Target, adenylyl-sulfate kinase from Staphylococcus carnosus: MVKSQNITWHDSEVTKNERQEKNGHKSVVLWFTGLSGSGKSTISVALEKALFERGVRSYRLDGDNIRHGLNNNLGFSPEDRKENIRRIGEVSKLLSDAGLITLTAFISPYREDRDHVREILEDGEFVEVYTKASVAACEERDPKQLYKKVRAGEIKNFTGIDAPYEAPEDPEIIVDTEENSVEEAVEQIIQYLEDQKVI

Starting design, an 83-residue minibinder: QNFDFTEENAFSVTPEEIESMTAEEFISYMKIFAKAYKEHGGGGDSDDSEIAKKAKEILSKIAKIIIDYEDDEAADLFEEYFN

This is the structural model for those sequences.
């Protein structure tokens, strides 16, 4: 939320460009989006490790750490879901300004909310990574049997499981996790970053 | 909100009350519900009492929230308590 007018901006002697030059890479926000079970967390964890081994300065925002700290006063309402994403976007902006490649792996189901994060970042700074997988594939992977319990407990159901998810219309990267391994997905993302001269 | 979570009222919590919980409250509720579930409703798929039905519906709601919000701590507790 922006409310201020006629405020004095404090210029820093150390600029984002200078940080990027010293780091040897640009700063971007890798914003993973996709269904629960689509591979967002697994791929982002593996990517963070791969970037670290390459000397890239990165930071992955952990969903539990955010929920139990920065967002510990939010519940599970639609309004709180939107505010959760807004806060994560603002943190991501600060980390990018600090020179880091930031990784976020939240479902972030609504295009409007993801587009707001894109809007507060510079051109090319928001890299939307869509982990594409069908609901059926996500349910089959179900390692903690969560989908199974949802299915088992629904009486009036068959429509109550389908939480709205609005797939990106024009993401920078699509990773089809039904056709690609975690390693292949990480290689695809790294190749994109090299092609864009980020790393 | 401020809920008085006890084993005695664990099955009376509404979907709306669950949705209004913070992450910390949700974890606390899951622990209390699991204890009540083991004592009253955890025994059988063949139990079709009203208590067993309510327990199953709450369990489904808990699982759906965990999926929708990818709460890893809650997911770990869910696996421990209900699988």
């Amino acid at each position: 939320m922006v409310k201020s007018q006629n405020i004095t901006w404090h210029d820093s002697e150390v600029t984002k460009n200078e940080r990027q030059e010293k780091n040897g890479h640009k700063s971007v926000v890798l914003w993973f989006t996709g269904l629960s079970g689509s591979g967002k967390s697994t791929i982002s964890v593996a990517l963070e490790k791969a970037l670290f081994e390459r000397g890239v300065r990165s930071y992955r925002l952990d969903g539990d750490n955010i929920r139990h700290g920065l967002n510990n006063n939010l519940g599970f309402s639609p309004e709180d879901r939107k505010e959760n994403i807004r806060r994560i976007g603002e943190v991501s902006k600060l980390l990018s300004d600090a020179g880091l490649i930031t990784l976020t792996a939240f479902i972030s189901p609504y295009r409007e909310d993801r587009d707001h994060v894109r809007e507060i970042l510079e051109d090319g700074e928001f890299v939307e990574v869509y982990t594409k997988a069908s609901v059926a594939a996500c349910e089959e992977r179900d390692p903690k049997q969560l989908y199974k319990k949802v299915r088992a407990g629904e009486i009036k159901n068959f429509t109550g499981i389908d939480a709205p998810y609005e797939a990106p219309e024009d993401p920078e990267i699509i990773v089809d996790t039904e056709e690609n391994s975690v390693e292949e997905a990480v290689e695809q993302i790294i190749q994109y970053l090299e092609d864009q001269k980020v790393i | 909100q401020n809920f008085d979570f006890t084993e005695e009222n664990a099955f009376s919590v509404t979907p709306e009350e669950i949705e209004s919980m913070t992450a910390e409250e949700f974890i606390s509720y899951m622990k209390i519900f699991a204890k009540a579930y083991k004592e009253h409703g955890g025994g059988g798929d063949s139990d079709d009492s009203e208590i067993a039905k309510k327990a199953k519906e709450i369990l489904s709601k808990i699982a759906k929230i965990i999926i929708d919000y990818e709460d890893d701590e809650a997911a770990d507790l869910f696996e421990e308590y209900f699988n």

The site spans helices and loops of the target. Its Phe76, Leu146, Tyr147 and Val150 offer hydrophobic surface, amid basic Lys40, Arg67, Arg81 and Lys144 and acidic Asp64. The binder meets it mainly through helix 3, helix 4 and the loop joining them. All structures and binding outcomes here come from computation, not measurement.

Each variant is made from, and compared with, the best design so far, called the parent. Mutations are always in the binder.

## Variant 1: positions 70 and 72

Glu70Gln + Asp72His is predicted to bind worse, so the parent stays. Glu70, in the loop, forms a salt bridge with target Lys40, which neutral glutamine reduces to a hydrogen bond. His72, on helix 4, removes a negative charge beside target Asp64, but the lost ion pair may outweigh that relief.

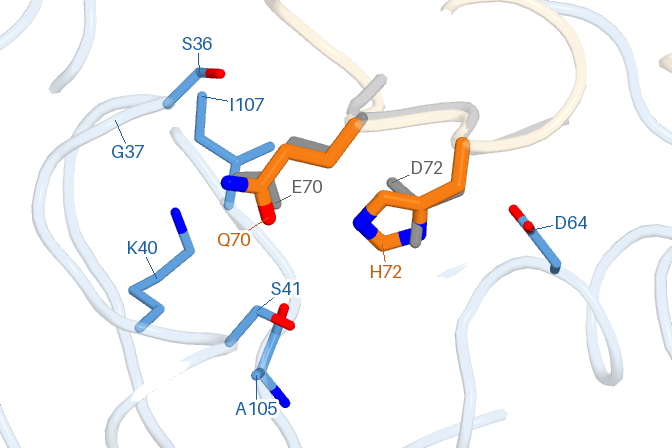
Glu70Gln + Asp72His near target Ser36, Lys40 and Asp64, with old side chains gray, new ones orange and target residues blue. Dashes in these pictures mark polar contacts in a single prediction; some don't hold up in repeat predictions, and the text doesn't count them.

## Variant 2: positions 23 and 63

Ala23Pro + Ala63Ser leaves predicted binding about the same and is not kept. On helix 2, proline retains alanine's contact with target Arg67 and adds Asn72. On helix 3, serine gives up most of alanine's packing against target Leu146. A gain and a loss may be cancelling.

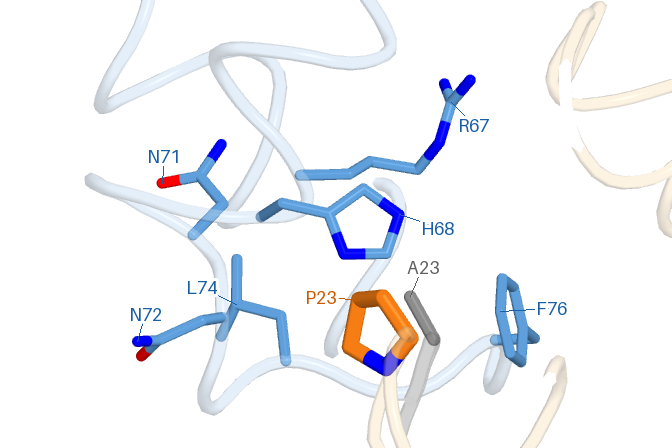
Ala23Pro beside target Arg67 and Asn72.

## Variant 3: positions 67 and 72

Ile67Asn + Asp72His is expected to hurt and is dropped. Ile67, on helix 3, rests against target Leu146 and Tyr147, whereas asparagine hydrogen-bonds to target Ser36 and Thr159. Such polar bonds may repay hydrophobic packing poorly. His72 also loses the backbone hydrogen bond to target Asp64, so either mutation could be responsible.

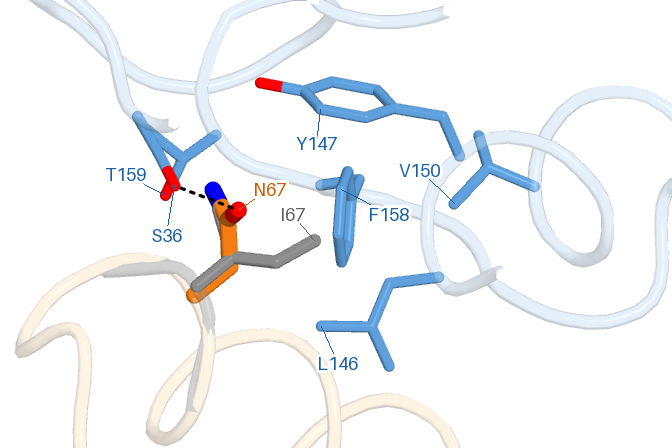
Ile67Asn among target Ser36, Leu146, Tyr147 and Thr159.

## Variant 4: positions 64 and 75

Lys64Thr + Ala75Leu is predicted to diminish binding, and the parent stands. Both original residues only graze the target. Thr64, on helix 3, now hydrogen-bonds to the backbone of target Lys156, and Leu75, on helix 4, meets target Lys144 and Leu146. However, binder Ala23, Ser60 and Ala63 lose contacts, suggesting that the new ones come at the expense of the existing fit.

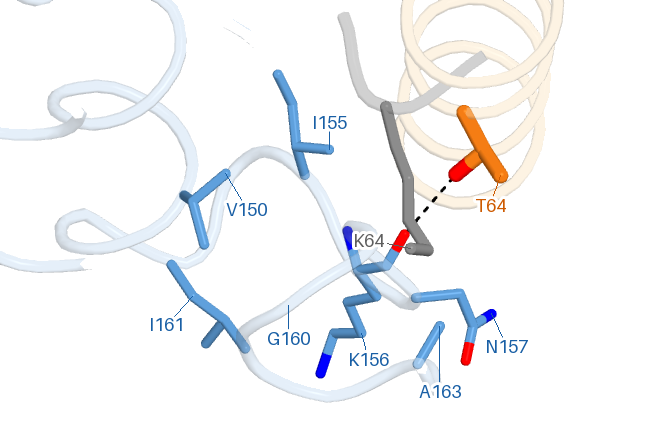
Lys64Thr near target Lys156 and Asn157.

## Variant 5: positions 60 and 68

With Ser60Asp + Asp68Tyr, both on helix 3, the design is predicted to bind worse and is discarded. Asp60 trades serine's hydrogen bond to the target Val150 backbone for contact with Ile155. Tyr68 reaches target Pro109, Ile161 and Ala163 but loses the backbone hydrogen bond to Arg81. Binder Tyr69 and Glu70 lose theirs to target Arg67, so the bulky ring may be displacing this stretch.

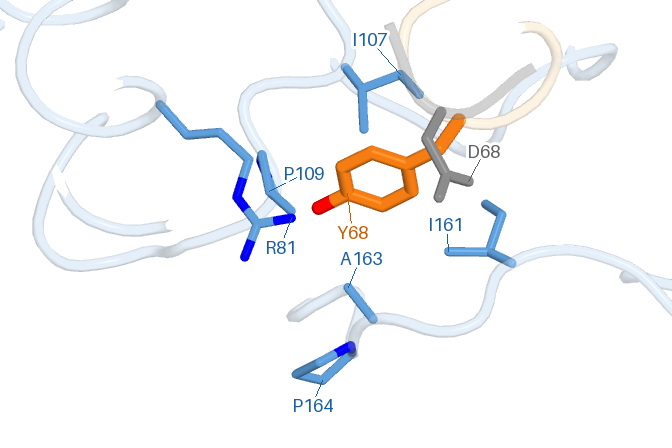
Asp68Tyr with target Arg81, Pro109, Ile161 and Ala163.

## Variant 6: positions 73 and 75

Glu73Leu + Ala75Glu, on helix 4, is expected to hurt, and neither mutation is kept. Leu73 touches target His68 but cannot hydrogen-bond to it as glutamate does. Glu75 lies against target Lys144, while binder Asp76 loses its salt bridge to that lysine. Losing these polar pairings is a plausible cause.

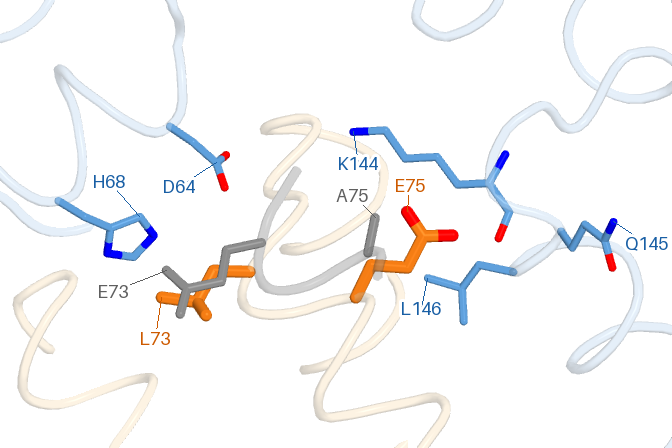
Glu73Leu + Ala75Glu near target Asp64, His68 and Lys144.

## Variant 7: positions 60 and 69

Ser60Ala + Tyr69Phe is predicted to boost binding and becomes the parent. Each mutation removes a helix 3 hydroxyl that bonds to the target backbone, at Val150 and Phe76 respectively. Ala60 now sits against target Val150 as well as Gly153, and Phe69 keeps the ring's contacts with target Phe76 and Arg81. Burying a hydroxyl means stripping away its water, a cost those bonds may not cover.

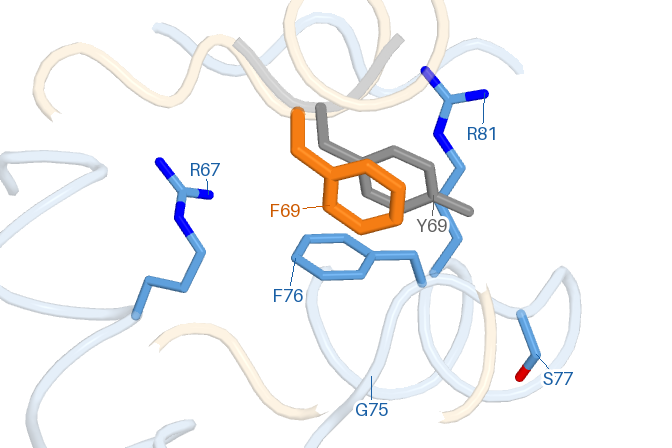
Tyr69Phe beside target Arg67, Phe76 and Arg81.

## Variant 8: positions 71 and 78

Predicted binding is essentially unchanged by Asp71Glu + Phe78Tyr, which is set aside. In the loop, Glu71 reaches target Phe76 but keeps both the salt bridge to Arg67 and the closeness to like-charged Asp64. On helix 4, Tyr78 holds target Leu146 and lets go of Lys149. Similar chemistry seems to give a similar result.

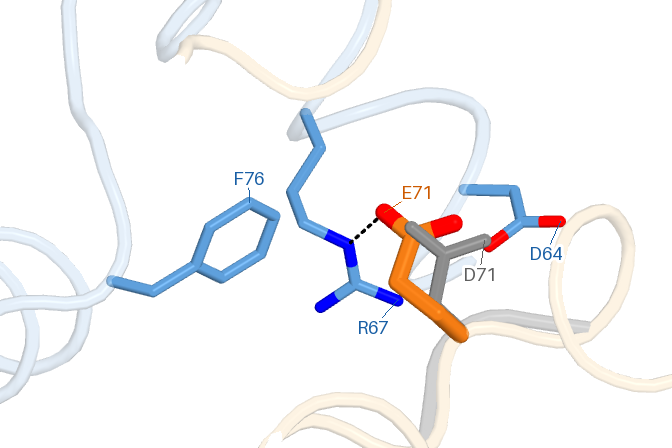
Asp71Glu with target Asp64, Arg67 and Phe76.

## Variant 9: positions 73 and 76

Glu73Ala + Asp76Trp is predicted to bind far worse and is rejected. In the parent, Glu73 hydrogen-bonds to target His68 and Asp76 pairs with target Lys144. Removing both acids may unmoor helix 4, but the variant cannot be placed reliably on the target, so its contacts are unknown.

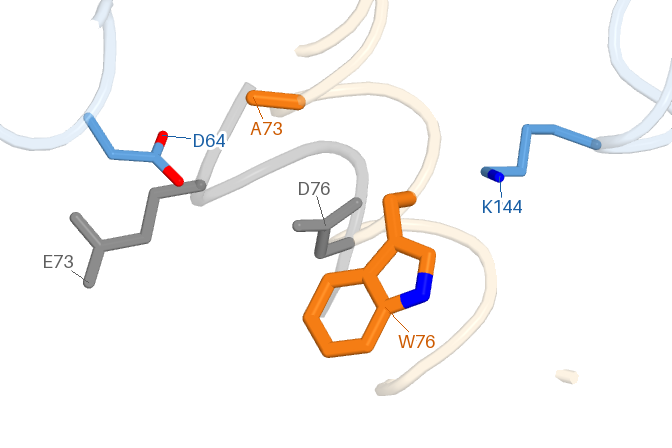
Glu73Ala + Asp76Trp near target Asp64 and Lys144, with the old binder laid onto the new pose.

## Variant 10: positions 26 and 60

Phe26Ile + Ala60Tyr is expected to hurt greatly, leaving the parent in place. Phe26, on helix 2, lies against target Phe76, and Ala60 fits by target Val150 and Gly153. Isoleucine gives up aromatic packing and tyrosine may be too large, though the modelled complex is too uncertain to confirm either explanation.

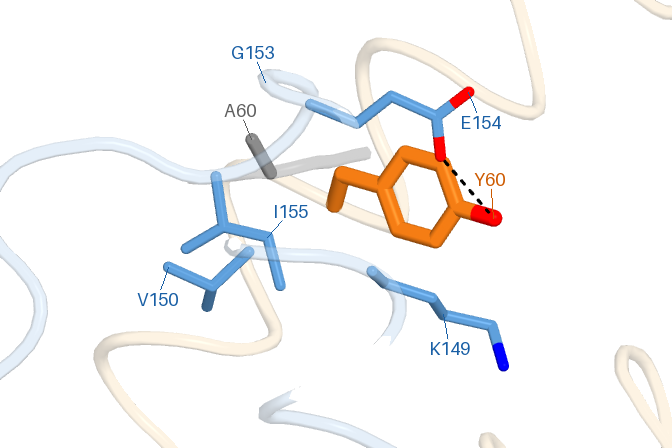
Ala60Tyr near target Val150, Gly153 and Ile155.

## Variant 11: positions 63 and 71

Ala63Ser + Asp71Phe is predicted to bind better, and both mutations carry forward. Ser63 here keeps alanine's contact with target Leu146. Phe71 gives up the salt bridge to target Arg67, but removes a charge next to Asp64 and spreads its ring across Asp64, Arg67 and Phe76. That exchange could explain the gain, although it is not tested alone.

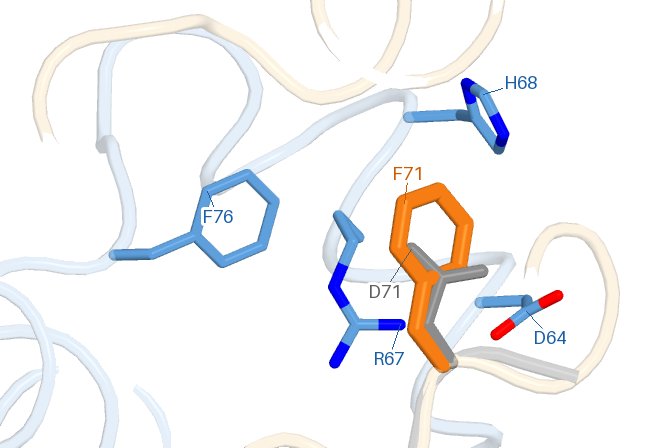
Asp71Phe among target Asp64, Arg67, His68 and Phe76.

## Variant 12: positions 59 and 61

Leu59Met + Lys61Leu, on helix 3, makes little predicted difference and is not adopted. Methionine touches target Lys149 just as leucine does. Leu61 finds target Ile155 where lysine has no lasting partner, but binder Glu73 loses its hydrogen bond to target His68, perhaps offsetting this.

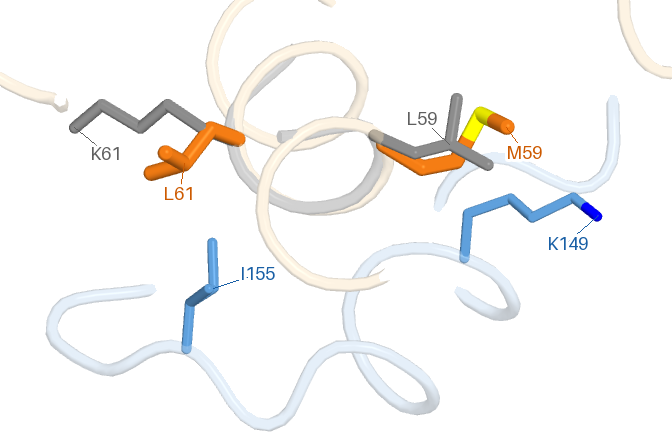
Leu59Met + Lys61Leu beside target Lys149 and Ile155.

## Variant 13: positions 57 and 73

Glu57Tyr + Glu73Arg is expected neither to help nor to hurt, so the parent remains. Tyr57 gives a previously unengaged helix 3 position contact with target Ile155. Arg73 keeps the backbone hydrogen bond to target Asp64 and ends the repulsion there, but loses the bond to His68. These effects may balance.

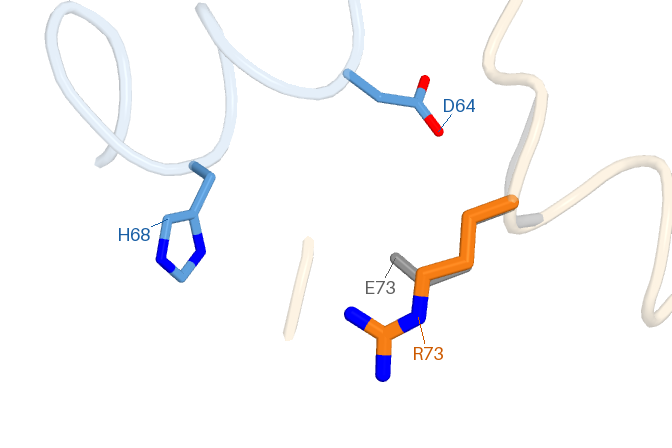
Glu73Arg near target Asp64 and His68.

## Variant 14: positions 23 and 63

Ala23Pro + Ser63Ala is predicted to bind slightly better and is kept. Proline again adds target Asn72 to its Arg67 contact, the restored Ala63 stays against target Leu146, and binder Phe71 gains target His68. Since proline paired with a change to Ser63 is neutral in variant 2, a small benefit from Pro23, Ala63 or both would fit.

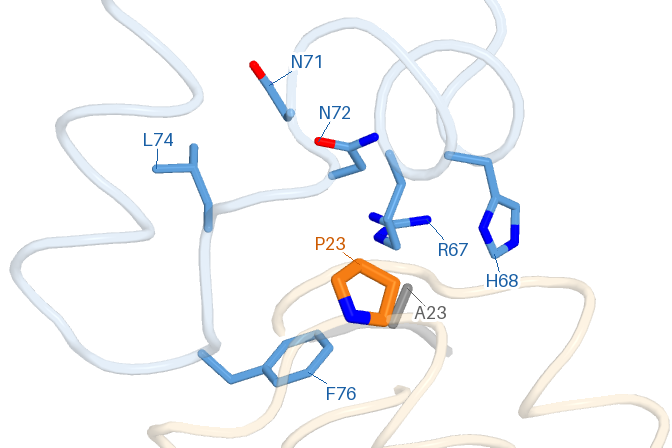
Ala23Pro with target Arg67, His68 and Asn72.

## The resulting design

The best design is variant 14: QNFDFTEENAFSVTPEEIESMTPEEFISYMKIFAKAYKEHGGGGDSDDSEIAKKAKEILAKIAKIIIDFEFDEAADLFEEYFN

It differs from the start by Ala23Pro + Ser60Ala + Tyr69Phe + Asp71Phe and is predicted to bind far better.

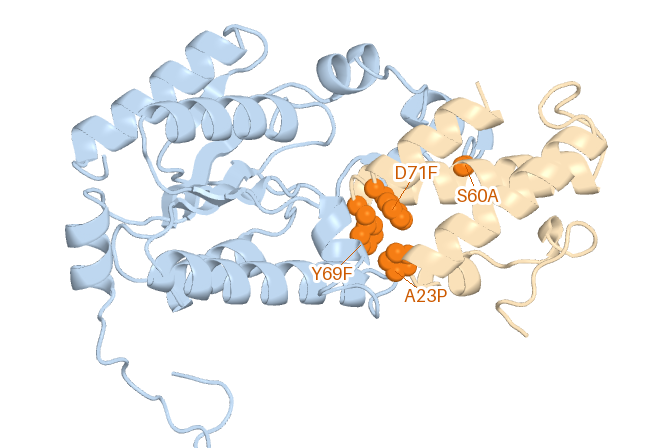
The whole final complex, with the target pale blue, the binder pale orange and side chains that differ from the start as orange spheres.

## What this target wants

The predictions favor nonpolar packing in two areas. Binder Phe26, Ile65, Phe69 and Phe71 gather around target Phe76, with Pro23 against nearby target Arg67. Binder Ala63, Ile66, Ile67 and Phe78 cover target Leu146, while small Ala60 fits against target Val150.

They also favor keeping acids at binder positions 70 and 76, opposite target Lys40 and Lys144, along with the backbone hydrogen bonds from binder 68, 69, 72 and 73 to target Arg81, Arg67 and Asp64. Position 73 appears to accept glutamate or arginine, whereas both variants making it nonpolar fare worse.

Changes to avoid, by these predictions, are a polar residue at 67, bulk or charge at 60, large rings at 68 or 76, larger side chains at 75 and loss of the ring at 26. Extra contact with target Ile155 brings no evident gain. Because the mutations come in pairs, each single-position preference remains an inference.